Interviewer: The target is a YybH family protein from Bacilli, with this sequence: MSNKYKNLDILEDYIMRINTHDFKQVNEILTKKSLFIFTDQICSTPNEIQNYFENAWIEIRDEVYAANEVRLLFEDNHTKVYTYIYEYSGYDCNDQYVKGKGKATNVFCKIDGSWKLVHEHLSSF

The starting binder is a nanobody: QVQLQESGGGLVQAGGSLRLSCAVSGITVSNAAMYWYRQAPGKQRELVAIIYKGGSIYYADSAKGRFTISRDNTKNTVYLQMDNLKPEDTAVYYCNAARFLREYWGQGTQVTVSS

In silico complex, binder last:
Amino acid sequence: MSNKYKNLDILEDYIMRINTHDFKQVNEILTKKSLFIFTDQICSTPNEIQNYFENAWIEIRDEVYAANEVRLLFEDNHTKVYTYIYEYSGYDCNDQYVKGKGKATNVFCKIDGSWKLVHEHLSSF
Amino acid sequence: QVQLQESGGGLVQAGGSLRLSCAVSGITVSNAAMYWYRQAPGKQRELVAIIYKGGSIYYADSAKGRFTISRDNTKNTVYLQMDNLKPEDTAVYYCNAARFLREYWGQGTQVTVSS
């Protein structure tokens, strides 16, 4: 399980983990202080983050999440900063196909030899 | 499904006031972040104000001191009170709701401020 993501770029790894729809997979690359600013709320604790992801997967059933137009704005040995257009598709509670997009910024830090997502900021497209 | 319907736009003289309303169905305004945007001809859409689920509020610099966002949970409606209007406030005003990555848009209401 943990080894199937070895050798992926950390952003690609994160997107792949999101698409498992299993928060345990996403949580492996978070820290206790990871901060998510979503368009509708700020999630600053592990429980708030877990609840957000799980509710989003309920709201958008069979969600496919992608990062497009990716830019690596900054990189050194311990930090990577990405911006991208996030896109999702899936089905709502009435089985209607839905899709949307927005802007994302991710900050990854290398902590104890492992890359971790420390910040995500989403905004309207 | 989810619908947002703006109203209250129109023609007003500079210095005047308007109150915009955004009537919402399909979601509860207290469970979403509610936004007002505006777009003047030939310009990019710009943020005006936000009211978050918990009631915290943000205003863009162009709106501070003149505009007030509020919501009425019993009517499931969000308002934008606009005072001391200026010709540069002329735009189509849009209501937006955001909830768990999903965004919903109204069709907009025209505000025209004459000098």
């Amino acid at each position: 399980m943990s080894n199937k993501y070895k050798n992926l770029d950390i952003l690609e790894d994160y997107i792949m983990r999101i698409n498992t729809h299993d928060f345990k997979q996403v949580n492996e690359i978070l820290t206790k202080k990871s901060l998510f600013i979503f368009t509708d709320q700020i999630c600053s604790t592990p429980n708030e983050i877990q609840n957000y992801f799980e509710n989003a997967w309920i709201e958008i059933r069979d969600e496919v999440y992608a990062a497009n137009e990716v830019r690596l704005l900054f990189e050194d040995n311990h930090t990577k900063v990405y911006t991208y257009i996030y896109e999702y598709s899936g089905y709502d509670c009435n089985d209607q196909y839905v899709k949307g997009k927005g802007k994302a910024t991710n900050v990854f830090c290398k902590i104890d030899g492992s890359w971790k997502l420390v910040h995500e900021h989403l905004s309207s497209f | 499904q989810v619908q947002l319907q703006e109203s209250g736009g129109g023609l007003v003289q500079a210095g005047g006031s308007l109150r915009l309303s955004c009537a919402v169905s399909g979601i509860t305004v207290s469970n979403a972040a509610m936004y007002w945007y505006r777009q003047a001809p030939g310009k990019q859409r710009e943020l005006v104000a936000i009211i978050y689920k918990g009631g915290s509020i943000y205003y863009a610099d162009s709106a501070k001191g003149r505009f007030t966002i509020s919501r009425d949970n019993t009517k499931n409606t969000v308002y934008l009170q606009m005072d001391n209007l200026k010709p540069e406030d002329t735009a189509v005003y849009y209501c937006n709701a955001a909830r768990f990555l999903r965004e919903y848009w109204g069709q907009g209401t025209q505000v025209t401020v004459s000098s």

What is the site like?

Designer: It spans a loop at target residues 38 to 42, a helix carrying Y52 and E59, and strands bearing Y65, Y86 and Y88. Numbering is sequential along each chain, including the nanobody. The structures are predictions, and every binding outcome is inferred from them rather than measured.

Interviewer: What does L101M do in the binder's CDR3?

Designer: Predicted affinity falls. Methionine keeps leucine's contacts with target Y65, Y86 and Y88 and adds a backbone hydrogen bond, but leaves target I60, which may outweigh that gain.

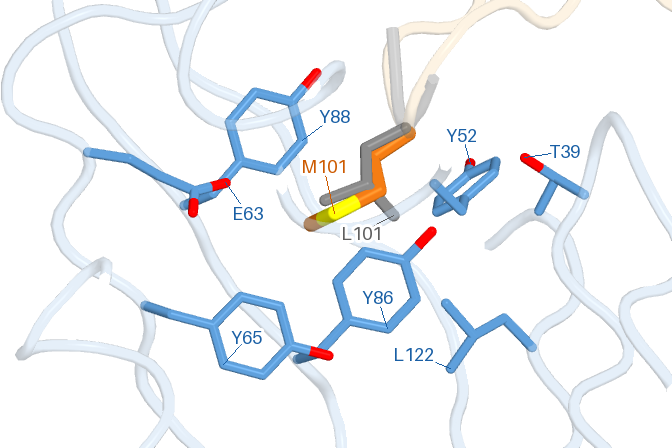
L101M is shown with the old side chain gray, the new one orange and target residues, including Y65, Y86 and Y88, blue. Each close-up shows one of several predicted models, with close polar atoms joined by dashes; some don't hold up in repeat predictions, and the text doesn't count them.

Interviewer: And Y35W + F100P, in CDR1 and CDR3?

Designer: That candidate is predicted to bind far worse, with no reliable placement. Binder Y35 hydrogen-bonds to the backbone of target T39, while F100 lies against the helix. Tryptophan's bulk or proline's constrained backbone could be responsible.

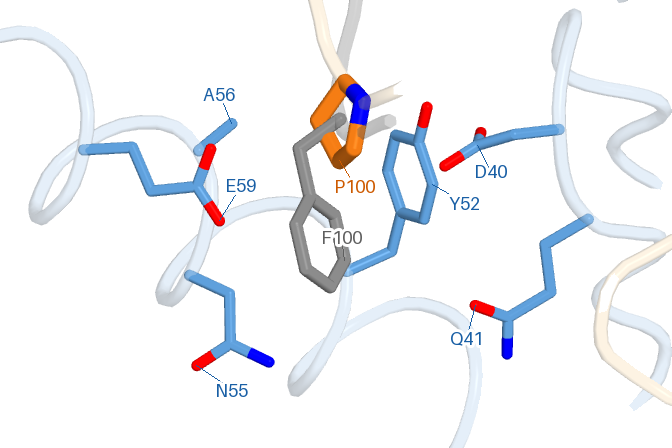
F100P is shown near target D40, Y52 and E59.

Interviewer: What about A98R in CDR3?

Designer: Predicted affinity falls sharply. Alanine rests against target T39, and with arginine the model finds no convincing arrangement, suggesting too little room for a long side chain.

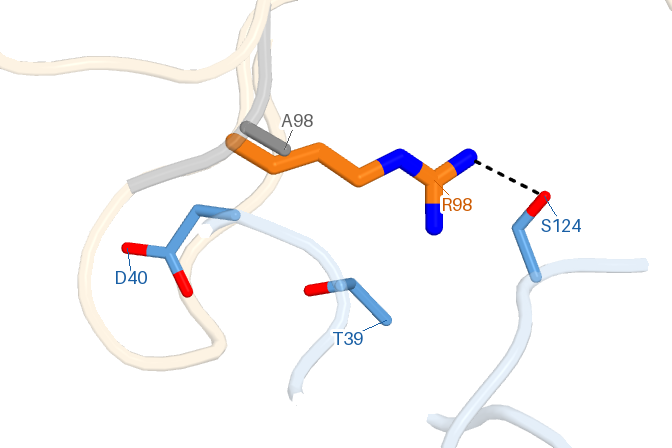
A98R is shown beside target T39, D40 and S124.

Interviewer: How does F100M fare?

Designer: It is predicted to bind more weakly. Methionine still touches target Y52, N55 and A56 but misses E59, and contacts shift elsewhere. A broad ring probably covers this helix better.

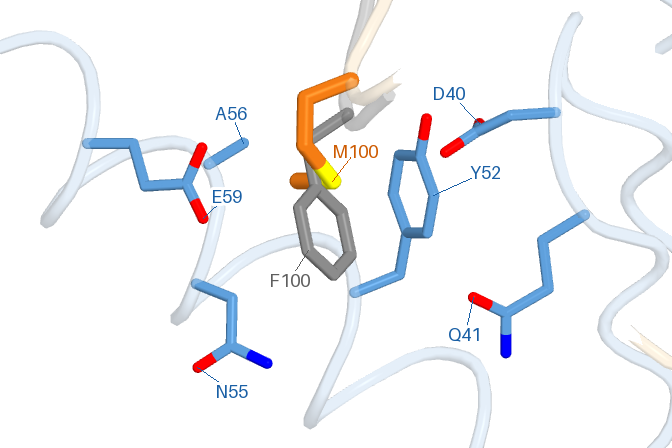
F100M is shown with target Y52, N55, A56 and E59.

Interviewer: And K53V, in CDR2?

Designer: Predicted affinity rises, making this the best design so far. Lysine's hydrogen bond to target Q41 gives way to packing against D40 and Q41 and a backbone-to-backbone hydrogen bond with D40. Binder Y52 also gains contact with target I42, so compact valine may let the two loops settle together.

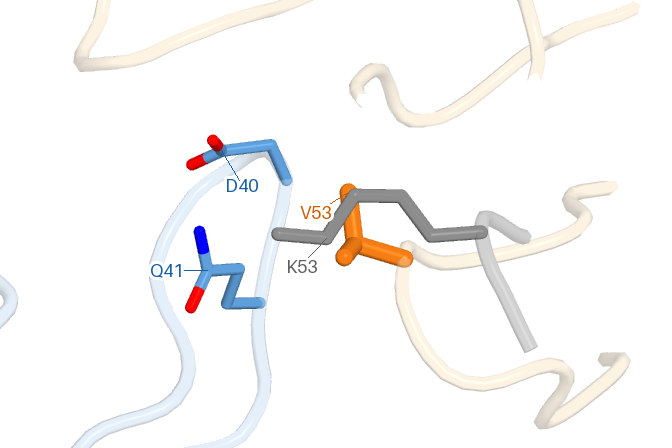
K53V is shown beside target D40 and Q41.

Interviewer: Building on that, what does the neighbouring swap Y52V do?

Designer: It is predicted to be very harmful. The binder's tyrosine spreads across target I37, D40, Q41 and I42. Valine presumably cannot span that surface, and the binder's position becomes uncertain.

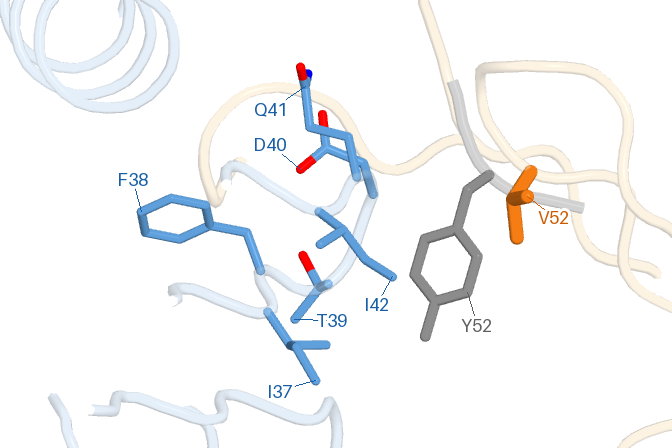
Y52V is shown against target residues I37 through I42.

Interviewer: What about S56T + L101K?

Designer: The pair is predicted to bind more tightly, and both swaps join the best design so far. In CDR2, threonine's extra methyl group turns a glancing contact with target I42 into packing. Lysine keeps leucine's contacts with target Y86 and Y88, adds Y65 and L122, and forms a salt bridge with E63. Its hydrocarbon stem and charged tip plausibly suit an aromatic pocket with an acid nearby, though neither swap can take sole credit.

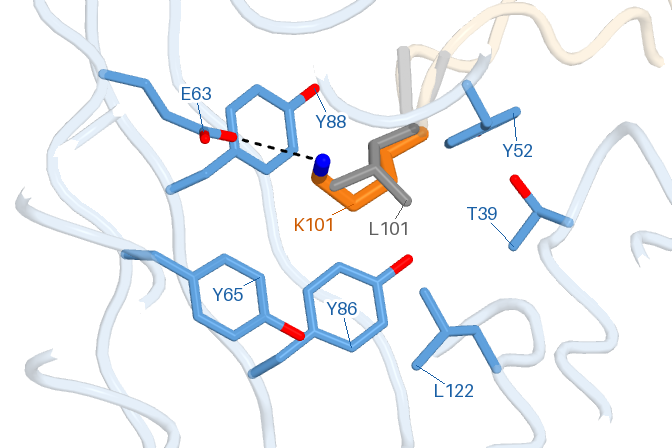
L101K is shown among target E63, Y65, Y86, Y88 and L122.

Interviewer: And V53L + K101F?

Designer: This candidate is inferior by the score. Leucine keeps the backbone bond to target D40 but stops packing against it. Phenylalanine touches more of the pocket than lysine, yet gives up the bridge to target E63. Either loss could matter.

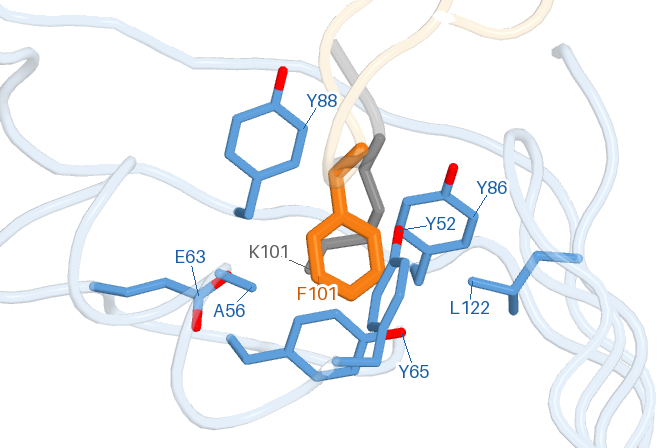
K101F is shown among target Y52, E63, Y65 and Y88.

Interviewer: What happens with A33H in CDR1?

Designer: Predicted affinity falls steeply. Alanine sits against target D40, and histidine leaves no dependable model of the complex, perhaps because its ring crowds that loop.

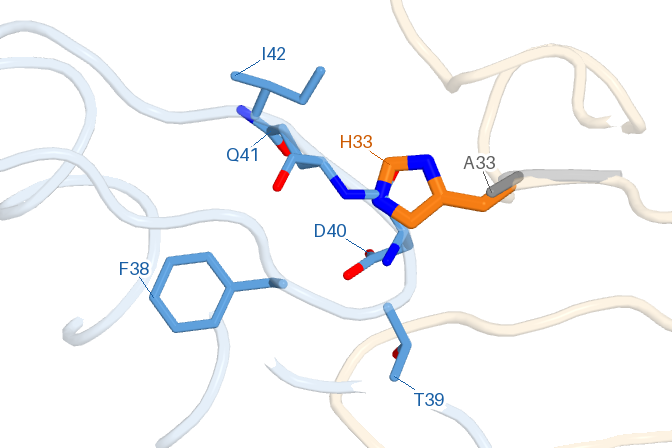
A33H is laid onto the earlier design's pose, near target T39, D40 and Q41.

Interviewer: How about F100I + K101I?

Designer: It is predicted to bind far more weakly. Binder residue 100 loses target N55 and E59, while 101 loses the E63 salt bridge along with Y65, Y86 and L122. These branched side chains seem to lack the reach.

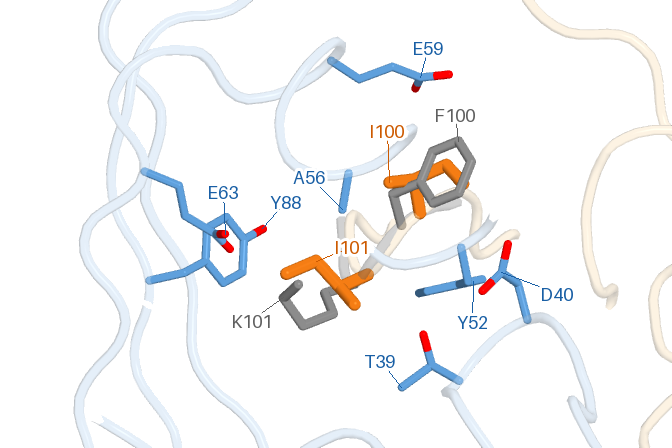
F100I + K101I is shown with target Y52, E59, E63 and Y88.

Interviewer: And Y52D + F100I?

Designer: That is far inferior by the score, and its placement is unresolved. It removes the rings covering the target's loop and helix, and may put a negative charge near target D40. The effects cannot be separated here.

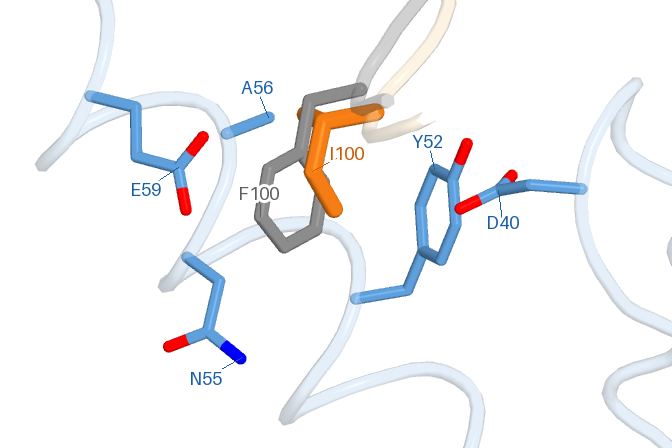
F100I is shown near target Y52, N55, A56 and E59.

Interviewer: What does A33G do?

Designer: It is predicted to bind better, and becomes the best design so far. Alanine's packing against target D40 dwindles to a faint brush with T39 and D40. Contacts alone do not explain the gain, but relief of crowding would fit both this result and histidine's.

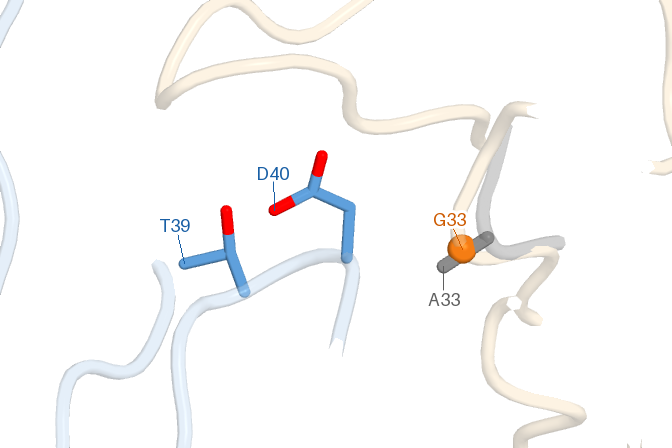
A33G is shown beside target T39 and D40.

Interviewer: And Y52Q in the binder?

Designer: Predicted affinity falls a long way. Glutamine only grazes the loop that tyrosine covers, and binder T56 loses target I42. The ring may support its neighbours' packing as well as its own.

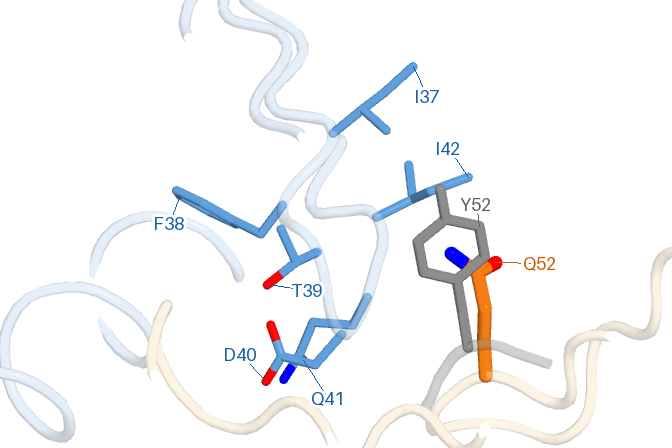
Y52Q is shown against target residues I37 through I42.

Interviewer: What about F100S + E103T, both in CDR3?

Designer: Together they are predicted to be very harmful. Serine hydrogen-bonds to target E59 but gives up the helix packing, while threonine nearly loses touch with target S124. Binder Y37 also loses its hydrogen bond to S124, and binder R102 leaves target I60 and V98, suggesting wider loosening.

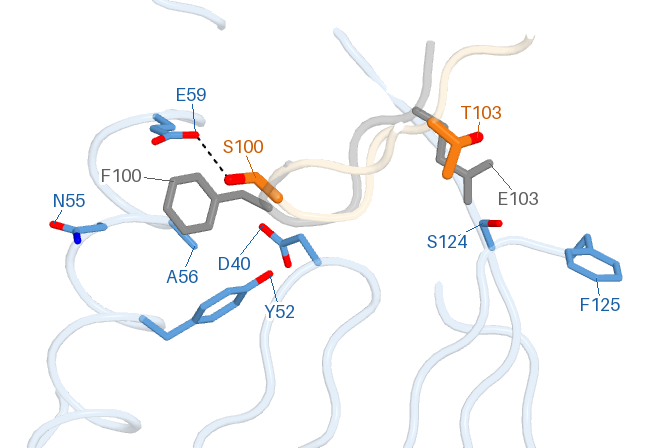
F100S + E103T is shown with target Y52, E59 and S124.

Interviewer: How does K101T fare?

Designer: It is predicted to bind worse. Threonine retains target Y86 and Y88 but loses Y65, L122 and the E63 salt bridge. This single swap supports a role for lysine's length and charge.

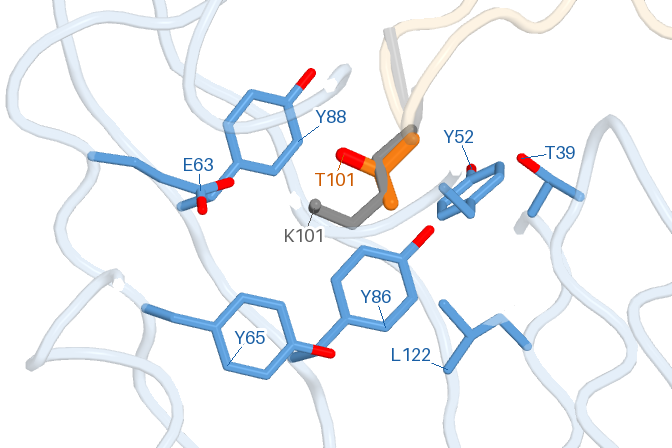
K101T is shown among target E63, Y65, Y86 and Y88.

Interviewer: And F100K?

Designer: Predicted affinity falls sharply. Lysine gains a salt bridge to target D40 but loses the ring's contact with E59, and binder K101 loses its bridge to target E63. The new charge pair apparently cannot compensate.

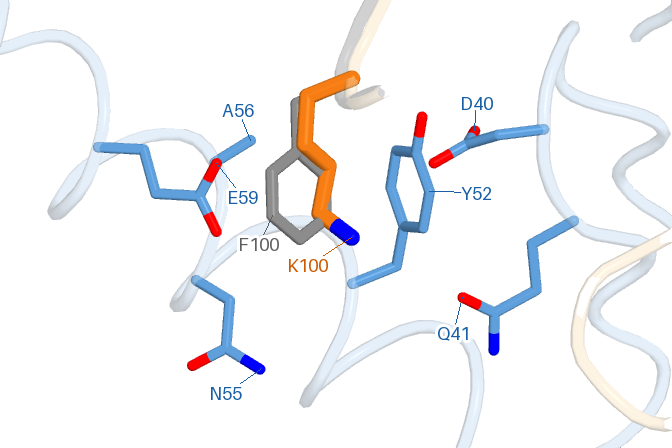
F100K is shown near target D40, Y52 and E59.

Interviewer: What does R102L do in CDR3?

Designer: It is predicted to be harmless, with about the same standing, so arginine stays. Both side chains lie against target I60, Y88 and V98, suggesting that packing matters more than charge here.

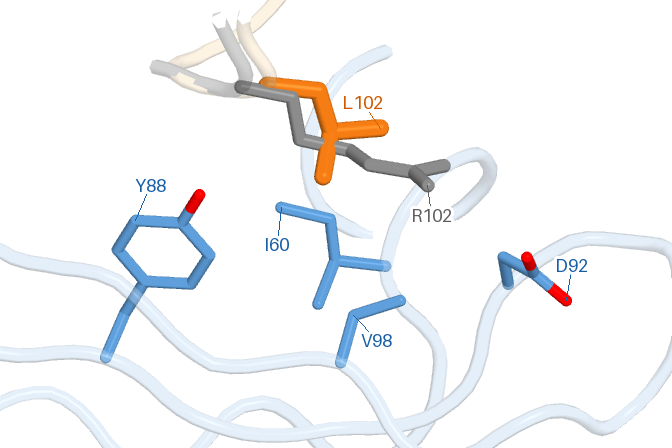
R102L is shown with target I60, Y88, D92 and V98.

Interviewer: And Y52R in the binder?

Designer: That is predicted to bind more weakly. Arginine keeps target D40, Q41 and I42 but loses I37. Its long side chain and flat tip may imitate tyrosine in part, which the shorter replacements seem unable to do.

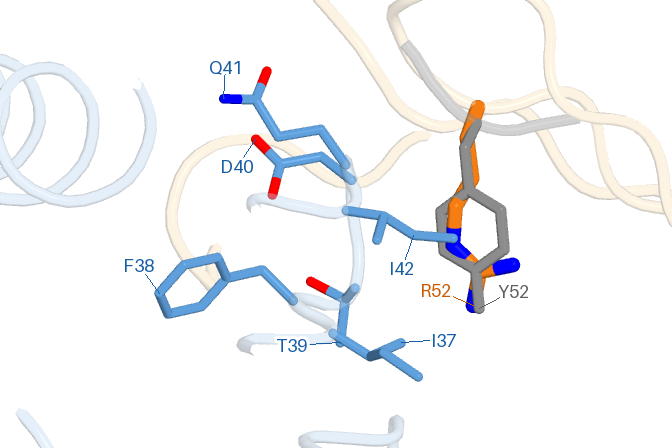
Y52R is shown against target residues I37 through I42.

Interviewer: Which design is best overall?

Designer: The one carrying A33G + K53V + S56T + L101K. It is predicted to bind far more tightly than the start, with a confidently modelled interface. Its sequence is: QVQLQESGGGLVQAGGSLRLSCAVSGITVSNAGMYWYRQAPGKQRELVAIIYVGGTIYYADSAKGRFTISRDNTKNTVYLQMDNLKPEDTAVYYCNAARFKREYWGQGTQVTVSS

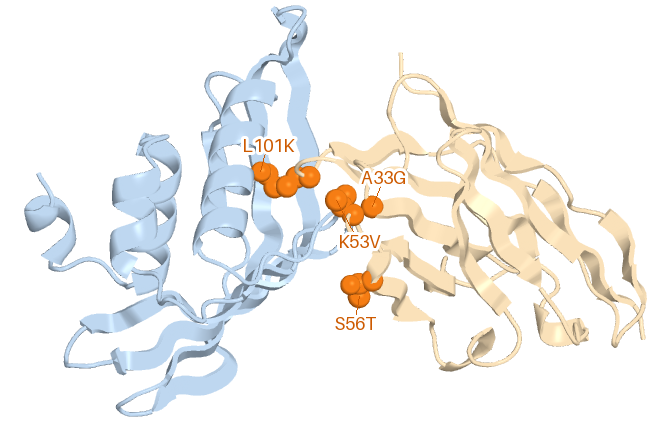
The whole final complex is shown with the target pale blue, the binder pale orange and side chains that differ from the start as orange spheres.

Interviewer: What does this target want from a binder?

Designer: The predictions favor two aromatic anchors on the binder: Y52 across target I37 to I42, and F100 against the helix. At binder 101 they favor lysine, long enough to lie among the target's tyrosines and pair with E63. Near the target's loop, they prefer compact valine at binder 53, possibly threonine at 56, and very small residues at 33 and 98. Hydrogen bonds from binder Y35 and Y37 and a salt bridge from R99 to target E59 round out the modelled interface, while 102 accepts arginine or leucine.

The predictions argue against adding bulk at binder 33 or 98, removing either aromatic anchor, or trading the salt bridge to target E63 for more hydrophobic contact.